The surface this antibody Fv covers is a patch of β-strands and adjoining loops, with hydrophobic side chains scattered among charged ones. It belongs to the reductase component of 3-hydroxy-9,10-secoandrosta-1,3,5(10)-triene-9,17-dione monooxygenase from Actinomycetes.

Target sequence: MGNTIALADDAARRYLVRNSVSTTETERFVDPHHLRTVLAQWATGVVVVTTTRPDREPHGMTASSFTGVALTPPLVSVCLLSSGTTCREIRRNGVFAVNVLGHDHEQIGRRFAESDRAADRFALGDWDAATTGAPVLTDAVAWLDCLVTACHTAGDHTIVLGSVQDAATPRPAAPLIYHDRTFHEGTAR

Starting antibody: VH: EVQLVQSGAEVKKPGSSVKVSCKASGGTFSEYTISWVRQAPGQGLEWMGAILLPLDRANYAQKFQGRVTITADESTSTAYMELSSLRSEDTAVYYCARQLRRYFALGYWGQGTLVTVSS VL: NFMLTQPHSVSESPGKTVTISCTRSSGGKLSKNVQWYQQRPGSAPTTVIYEANKRPSGVPDRFSGSIDSSSNSASLTISGLKTEDEADYYCQSRERFSTVAIFGGGTKLTVL

The two are predicted to dock like this:
């Protein structure tokens, strides 16, 4: 009979380890509800991320995931739900704007966070088009007009990277802050 | 300093096409939005369309949809407007103009190109 | 699209002030996105006002612009009129989110 186990042992072990790695799903992730509760403690500004093509219907959504990335080249990012209309339209259009909300823009922040799209969201607030055509809020604390340079799928979200083509700070105002699932006014200096 | 220099005057027969060039100097051409505006003798300004170079996209006024084509060649920093199926009503001075960055204002204008359509 | 209505002509004496109106037809509000162009005979247009009330570099401060939301109109005001101001003046605007430029019909300013 010989030592058949010893002969196949090394080769079979390497083969089994390679094939069995895909089935060892013992890693545990933080519970999503708990993660949301923890993330709620990270205070953020509030933005409305917008997109359109010239002469097309505009789209936008409220987000708290905006981040500056680099100055040279000038890059920013925002993380959006991949299945959302605004994310799909940004990928289709290749452009977006980021509109930083002031303390007095809470109603705009709530409106663009709602899932109901029956009413024209852009009827609330004064909007114009930036160079890319993306809607900019004319009295935002700041806005950034961007070309999409990359999109990276990460879980159920897409990280949208953009190069900043133009930017402005239309007025000084205390920022709108999102913390503990609630809107707050940031302190002005 | 941004400058826009257009091609010379043309005389065309009805039914033919014309292609007007607009060479830009100064600034970075790939960042421009170039509009085309015409003016018939004794008449007002009429927007025909634009090319948005950062987006590589052209848009046209409804009146000219299907007859106008706006293109650009970045290697020569030149925009083009081609108008087909010419009629006598297309006799006009044709201007190219560069948009100011954020406001869609036409801040820099070419000298104009007279196109005369006659038999 | 909408229409922008301007008076066909206006005239005024040197040193005086003239105002040229630009009224948007019904179907929407005239926004801050209003431009004014000056065109002298035989010349290309030049921008004298953008975004309702801003002047490009090199435009004298006697040129000013305004918006009146109650009448849905814009105005170009030229004070201290000079004979060199004799020109055609065009307003221009667009719909929110549109790249389509809409011009007014033009106003001939005569300085007498």
């Amino acid at each position: 009979m010989g030592n058949t186990i010893a002969l196949a042992d090394d080769a079979a072990r390497r083969y089994l380890v390679r094939n069995s790695v895909s089935t060892t799903e013992t890693e545990r992730f933080v519970d999503p509800h708990h993660l949301r509760t923890v993330l709620a403690q990270w205070a953020t500004g509030v933005v409305v991320v917008t997109t359109t093509r010239p002469d097309r219907e505009p789209h936008g959504m409220t987000a708290s995931s905006f981040t500056g990335v680099a100055l040279t080249p000038p890059l920013v990012s925002v993380c959006l739900l991949s299945s959302g209309t605004t994310c799909r339209e940004i990928r289709r259009n290749g452009v977006f704007a980021v509109n930083v909300l002031g303390h007095d823009h809470e109603q705009i922040g709530r409106r663009f966070a709602e899932s109901d799209r029956a009413a024209d969201r852009f009827a609330l607030g004064d909007w114009d088009a930036a160079t890319t055509g993306a809607p900019v809020l004319t009295d935002a604390v700041a806005w950034l007009d961007c070309l999409v340079t990359a999109c990276h799928t990460a879980g159920d979200h897409t990280i949208v990277l953009g190069s900043v083509q133009d930017a402005a700070t239309p007025r000084p105002a205390a920022p709108l802050i999102y913390h503990d699932r609630t809107f707050h006014e940031g302190t002005a200096r | 300093e941004v400058q826009l220099v257009q091609s010379g005057a043309e005389v065309k027969k009805p039914g033919s096409s014309v292609k007007v060039s607009c060479k830009a100097s100064g600034g970075t051409f790939s960042e421009y939005t170039i509009s085309w505006v015409r003016q018939a003798p004794g008449q007002g300004l009429e927007w025909m369309g634009a090319i948005l170079l950062p987006l590589d996209r052209a848009n046209y006024a409804q009146k000219f949809q299907g007859r106008v084509t706006i293109t650009a060649d970045e290697s020569t920093s030149t925009a083009y407007m081609e108008l087909s199926s010419l009629r006598s009503e297309d006799t006009a001075v044709y201007y190219c103009a560069r948009q100011l960055r954020r406001y869609f204002a036409l801040g820099y204008w070419g000298q104009g190109t007279l196109v005369t359509v006659s038999s | 699209n909408f229409m922008l209505t301007q008076p066909h002509s206006v005239s005024e004496s040197p040193g005086k002030t003239v105002t040229i109106s630009c009224t948007r037809s019904s179907g929407g509000k005239l926004s801050k996105n209003v431009q004014w162009y000056q065109q002298r005979p035989g010349s290309a247009p030049t921008t004298v006002i953008y975004e309702a009330n801003k002047r490009p570099s090199g435009v004298p401060d006697r040129f000013s612009g305004s918006i009146d939301s109650s009448s849905n109109s814009a105005s170009l005001t030229i004070s201290g009129l000079k004979t060199e101001d004799e020109a055609d003046y065009y307003c221009q605007s667009r719909e929110r989110f549109s790249t389509v430029a809409i011009f007014g019909g033009g106003t001939k300013l005569t300085v007498l």

Every structure and effect on binding here is computed by a prediction model, not measured. Each mutant is built on the current lead, the best design so far, and compared with it. Residues are numbered sequentially along each chain, not by an antibody scheme.

## Light-chain N33K

Does a lysine in CDR-L1 help? Predicted affinity falls with light-chain N33K. Neither this mutant nor the starting design can be placed reliably on the target, so contacts offer no explanation. The starting design stays.

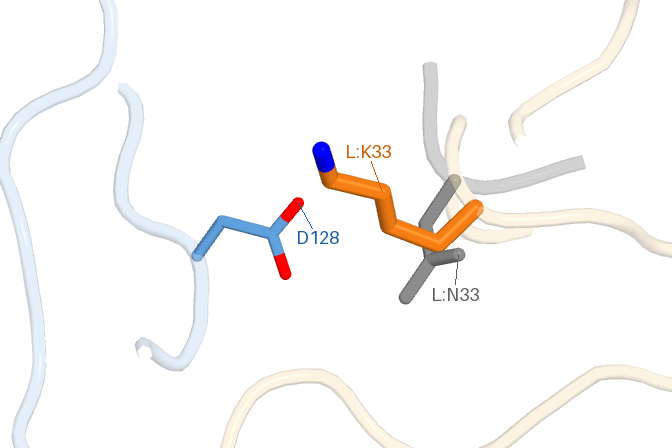
Light-chain N33K near target D128, with the old side chain gray, the new one orange and the target blue. Dashes in these pictures mark polar contacts in a single prediction; a bond that most other predictions lack is treated as absent in the text.

## Heavy-chain A58P

What does a proline do in CDR-H2? Heavy-chain A58P is predicted to bind better and becomes the current lead. The antibody now has a credible pose, although the proline makes no lasting target contact. Because proline restricts the backbone, it may work by steadying the loop.

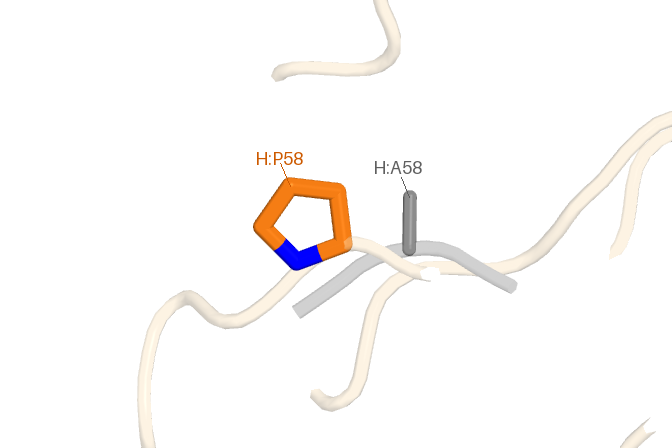
Heavy-chain A58P, with no target residue close enough to draw.

## Heavy-chain Y103H/light-chain R96S

What if both CDR3 loops get a smaller side chain? The predicted effect of heavy-chain Y103H/light-chain R96S is strongly negative. In the current lead, the tyrosine rests on target A129, while the arginine forms a salt bridge with target D120, lies against F122 and hydrogen-bonds to its backbone. The mutant has no dependable pose, and either substitution could be responsible.

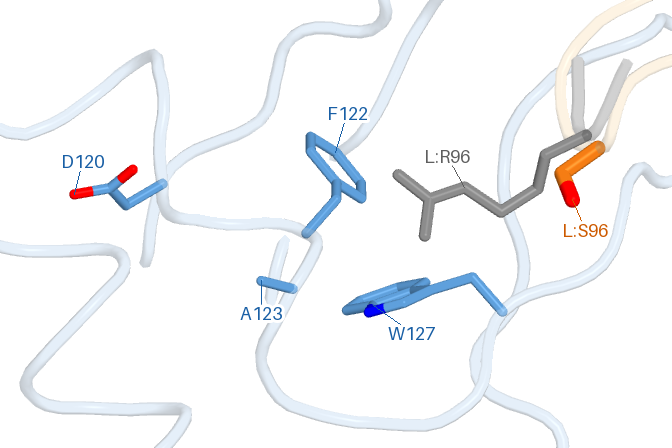
Light-chain R96S with target D120, F122, A123 and W127.

## Heavy-chain L55S/light-chain S98W

How about shrinking one residue and enlarging another? Heavy-chain L55S/light-chain S98W is expected to be a much weaker binder. It removes a leucine that sits against target V95 and L147, and puts a bulky ring in place of a serine that hydrogen-bonds to target D55. The pose becomes uncertain, and the two effects cannot be separated.

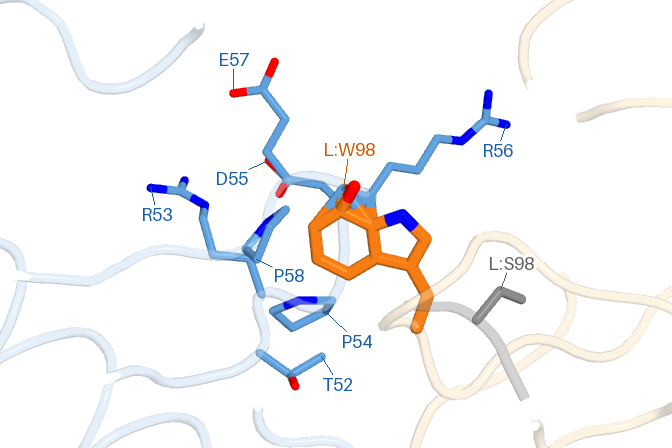
Light-chain S98W beside the target stretch from T52 to P58.

## Heavy-chain L52F

Does an aromatic ring suit CDR-H2? Predicted affinity rises sharply with heavy-chain L52F, which joins A58P in the current lead. Leucine touches target T132, whereas phenylalanine reaches both T132 and L147. That broader nonpolar contact probably outweighs the loss of the one between heavy-chain L55 and target V95.

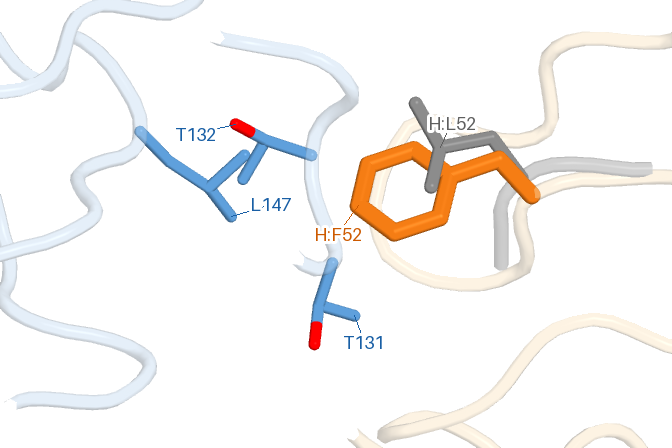
Heavy-chain L52F with target T131, T132 and L147.

## Heavy-chain F52I

How does isoleucine compare in the same spot? Heavy-chain F52I is predicted to bind far worse. Isoleucine gives up target T132 and L147 and only grazes T131, though heavy-chain L55 picks up T132. Being hydrophobic is apparently not enough here without the right reach and shape.

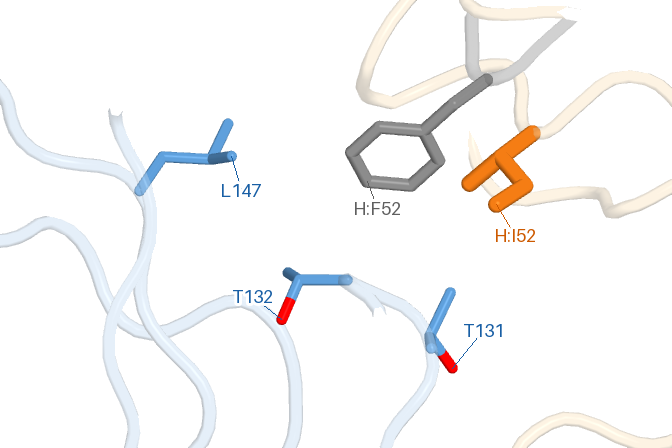
Heavy-chain F52I with target T131, T132 and L147.

## Light-chain F97Y

What does one extra hydroxyl do in CDR-L3? Light-chain F97Y is predicted to be harmful. Phenylalanine nestles among target P58, F122, W127, D128 and P135, but tyrosine keeps only P58, and light-chain R96 also stops leaning on target F122. This largely nonpolar cluster may have no good place for a hydroxyl.

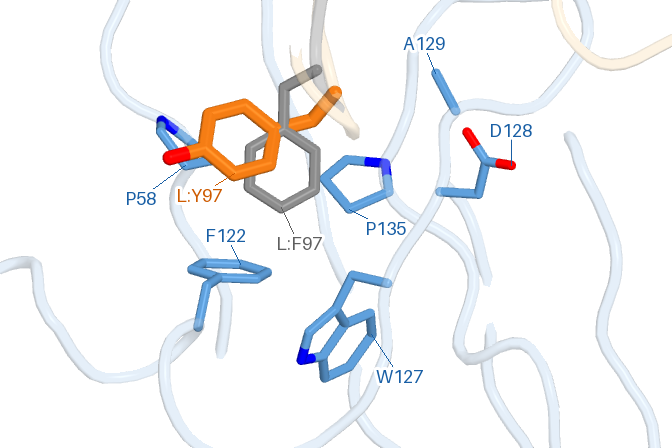
Light-chain F97Y with target residues including P58, F122, W127 and P135.

## Heavy-chain P54I/N59R

Does CDR-H2 benefit from two larger side chains? Predicted affinity falls steeply with heavy-chain P54I/N59R. Isoleucine exchanges proline's faint contact with target L147 for packing against Q165, and arginine, like asparagine, merely brushes target P54 and D55. The cost probably lies with their neighbors: heavy-chain F52 loses target T132 and L147, and heavy-chain L55 loses L147 too. Neither substitution can be singled out.

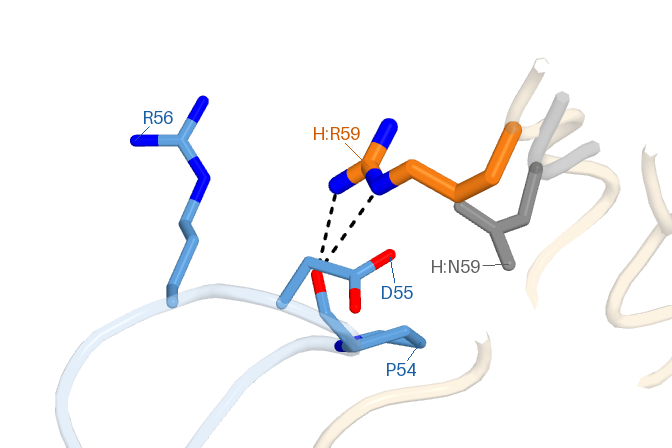
Heavy-chain N59R beside target P54, D55 and R56.

## Light-chain R94Y

What happens when a CDR-L3 charge gives way to a ring? Light-chain R94Y is expected to be a weaker binder. Arginine forms a salt bridge with target D128, while tyrosine finds no stable partner. Heavy-chain F104 gains target T131, but other antibody residues lose packing against target R53, W143 and D128, so the cost may be spread across the interface.

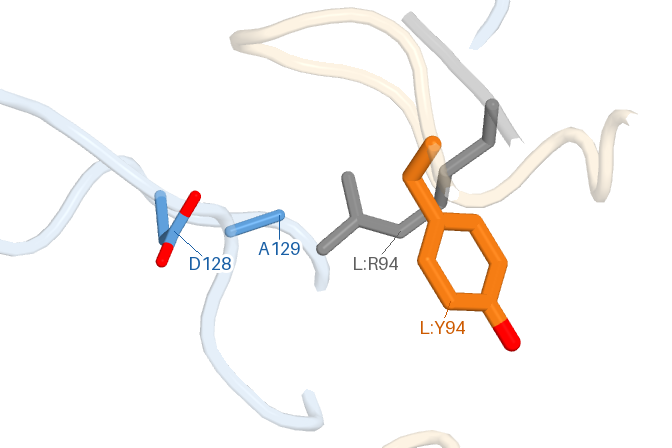
Light-chain R94Y with target D128 and A129.

## Heavy-chain N59S

Does a smaller polar residue make a difference in CDR-H2? Heavy-chain N59S is predicted to be harmless but no improvement, so the current lead keeps asparagine. That residue only skims target P54 and D55, and serine makes no consistent contact. There seems to be little to lose here.

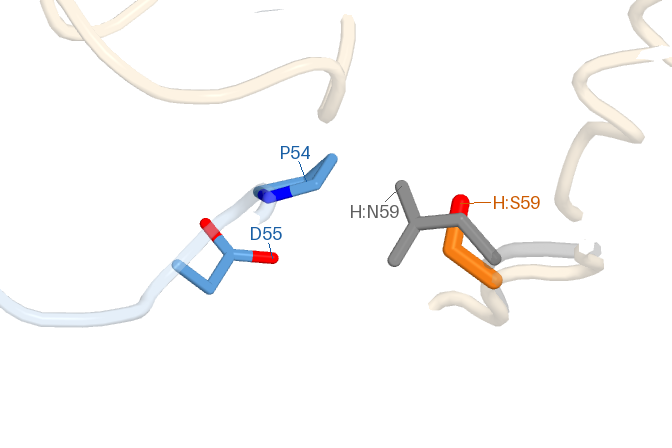
Heavy-chain N59S beside target P54 and D55.

## Heavy-chain F52Q

What about glutamine in place of the CDR-H2 ring? The predicted effect of heavy-chain F52Q is strongly negative. The model can no longer settle on a pose. As with leucine and isoleucine, the likely shortcoming is the lack of a broad face to span target T132 and L147, and glutamine is polar as well.

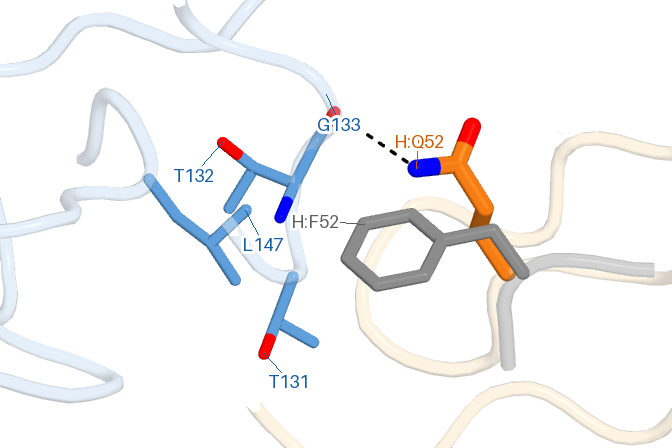
Heavy-chain F52Q with target T131, T132, G133 and L147.

## Heavy-chain R102S/light-chain R96K

What comes of replacing two arginines together? Heavy-chain R102S/light-chain R96K is predicted to bind worse. Serine loses the packing against target W143 and the salt bridge to D166. Lysine keeps its charge, yet leaves target D120 and F122 to lie against W127. Arginine's flat, hydrogen-bonding tip may matter at either site, but this pair cannot tell us which.

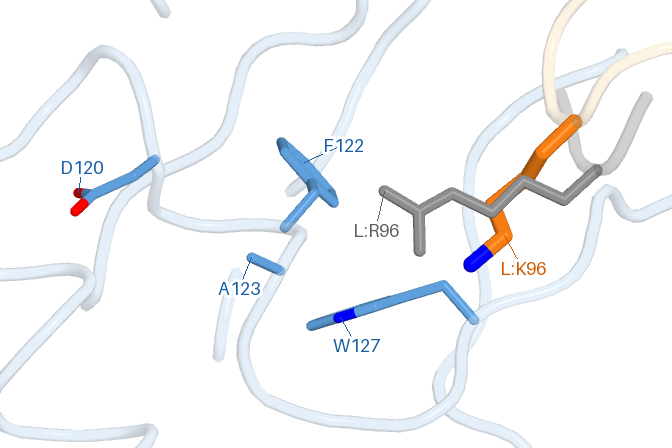
Light-chain R96K with target D120, F122, A123 and W127.

## Heavy-chain R102Y

Does tyrosine suit that CDR-H3 position? Predicted affinity falls with heavy-chain R102Y. The ring retains target W143 and adds A130, and the residue gains a backbone hydrogen bond to T131. However, the salt bridge to target D166 disappears, and light-chain F97 slips off target D128. The new contacts seem not to make up for an arginine near that acidic D166.

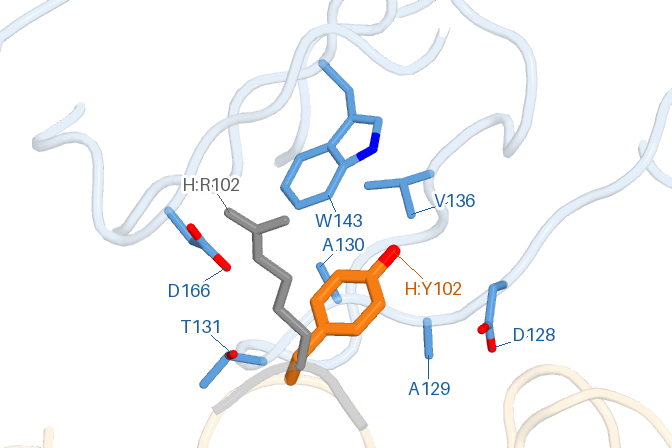
Heavy-chain R102Y with target residues including A130, T131, W143 and D166.

## Light-chain R94H/F97M

How do histidine and methionine fare together in CDR-L3? Light-chain R94H/F97M is expected to be a much stronger binder, and both substitutions enter the current lead. Histidine gives up the salt bridge to target D128 and only lightly touches it and A129. Methionine also leaves D128 but keeps target P58, F122, W127 and P135.

The pose shifts. Light-chain S31 now hydrogen-bonds to target D128, light-chain R96 forms a salt bridge with target D126, and heavy-chain F104 meets target T131. Heavy-chain R57, R101 and R102 lose contacts with target R53, T131 and W143, respectively. The gain may come from this reseating, though neither substitution can take the credit alone.

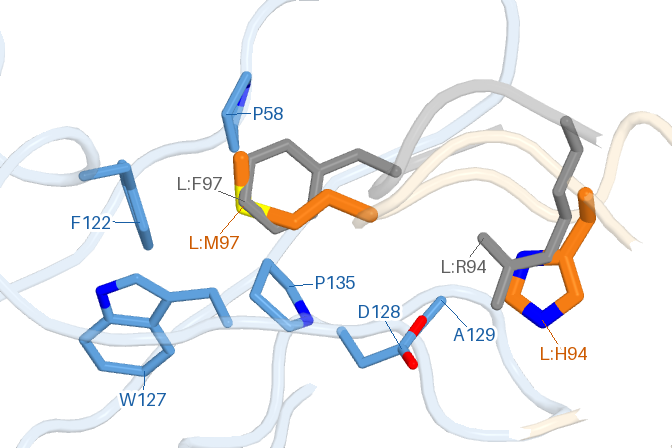
Light-chain R94H/F97M with target P58, F122, W127, D128, A129 and P135.

## Light-chain H94K

Does bringing back a positive charge help? Light-chain H94K is predicted to be very harmful. Lysine forms a salt bridge with target D128, and heavy-chain R102 forms another with target D166. But light-chain S31 loses its hydrogen bond to D128, and light-chain R96 loses its bond to the target W127 backbone. The new charge pairs appear to displace a more favorable network.

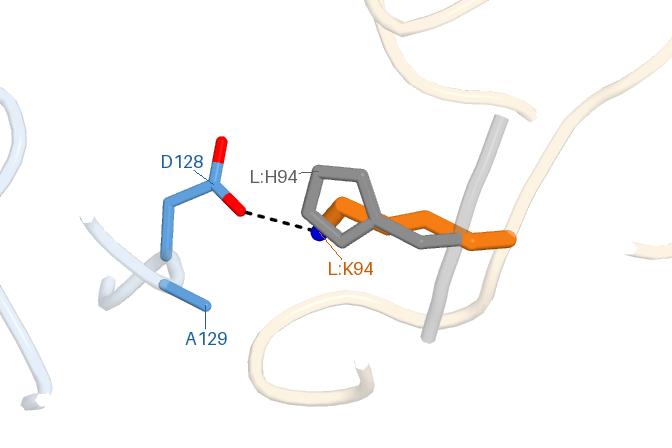
Light-chain H94K with target D128 and A129.

## Light-chain S98Y

What does a ring next to the methionine do? Predicted affinity falls a long way with light-chain S98Y. Serine just grazes target A129, and tyrosine is equally tentative with target R56 and P58. Elsewhere, heavy-chain F52 and R101 gain contacts with target T131, but heavy-chain F104 loses target A130 and T131, and light-chain S31 loses target D128. The extra bulk may nudge the surrounding loops out of place.

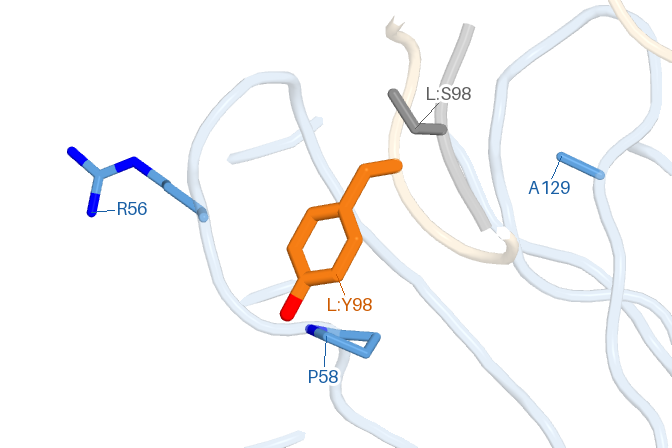
Light-chain S98Y with target R56, P58 and A129.

## Light-chain S31K/K32Y

What if CDR-L1 moves its lysine over and gains a tyrosine? Light-chain S31K/K32Y is predicted to bind far worse. Both old residues hydrogen-bond to target D128, K32 through its backbone. The new lysine pairs with target D126 instead, while light-chain R96 loses that partner, and tyrosine makes no firm contact. Light-chain H94 picks up a hydrogen bond to D128, but the exchange seems a poor one, whichever substitution drives it.

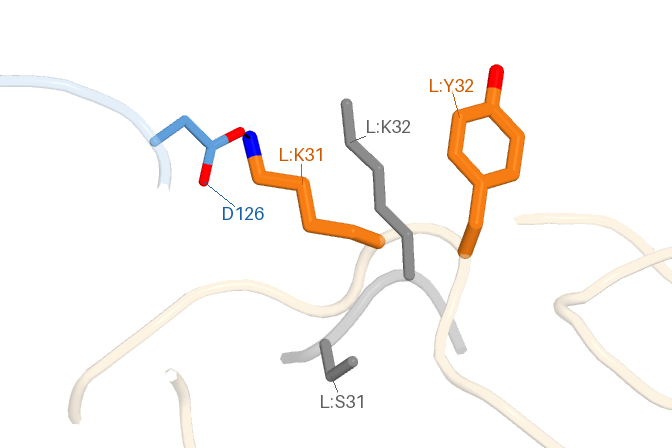
Light-chain S31K/K32Y near target D126, with the old antibody laid onto the new pose.

## The design and its target

The best design carries heavy-chain L52F/A58P and light-chain R94H/F97M. It is predicted to bind far better than the start, with a confidently modelled interface.

Its sequence: VH: EVQLVQSGAEVKKPGSSVKVSCKASGGTFSEYTISWVRQAPGQGLEWMGAIFLPLDRPNYAQKFQGRVTITADESTSTAYMELSSLRSEDTAVYYCARQLRRYFALGYWGQGTLVTVSS VL: NFMLTQPHSVSESPGKTVTISCTRSSGGKLSKNVQWYQQRPGSAPTTVIYEANKRPSGVPDRFSGSIDSSSNSASLTISGLKTEDEADYYCQSHERMSTVAIFGGGTKLTVL

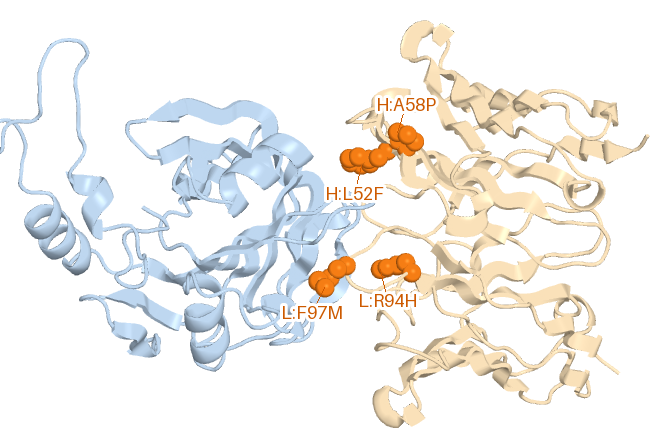
The whole complex, with the target pale blue, the antibody pale orange and side chains that differ from the start as orange spheres.

The predictions favor two nonpolar anchors. Heavy-chain position 52 does best with phenylalanine across target T132 and L147, supported by heavy-chain L55. Light-chain position 97 suits a hydrophobic side chain among target P58, F122, W127 and P135, with methionine paired with light-chain H94 the best combination tried. Heavy-chain F104 adds packing along target A129 to T131, and proline at heavy-chain position 58 appears to help indirectly.

Around these anchors, the predictions favor arginine at light-chain position 96 for target D126, arginine at heavy-chain position 102 beside target D166, and hydrogen bonds from light-chain S31 and the K32 backbone to target D128. They argue against smaller or polar residues at heavy-chain position 52, tyrosine at light-chain position 94 or 97, bulky rings at light-chain position 98, and added lysines that buy a salt bridge at the expense of existing hydrogen bonds.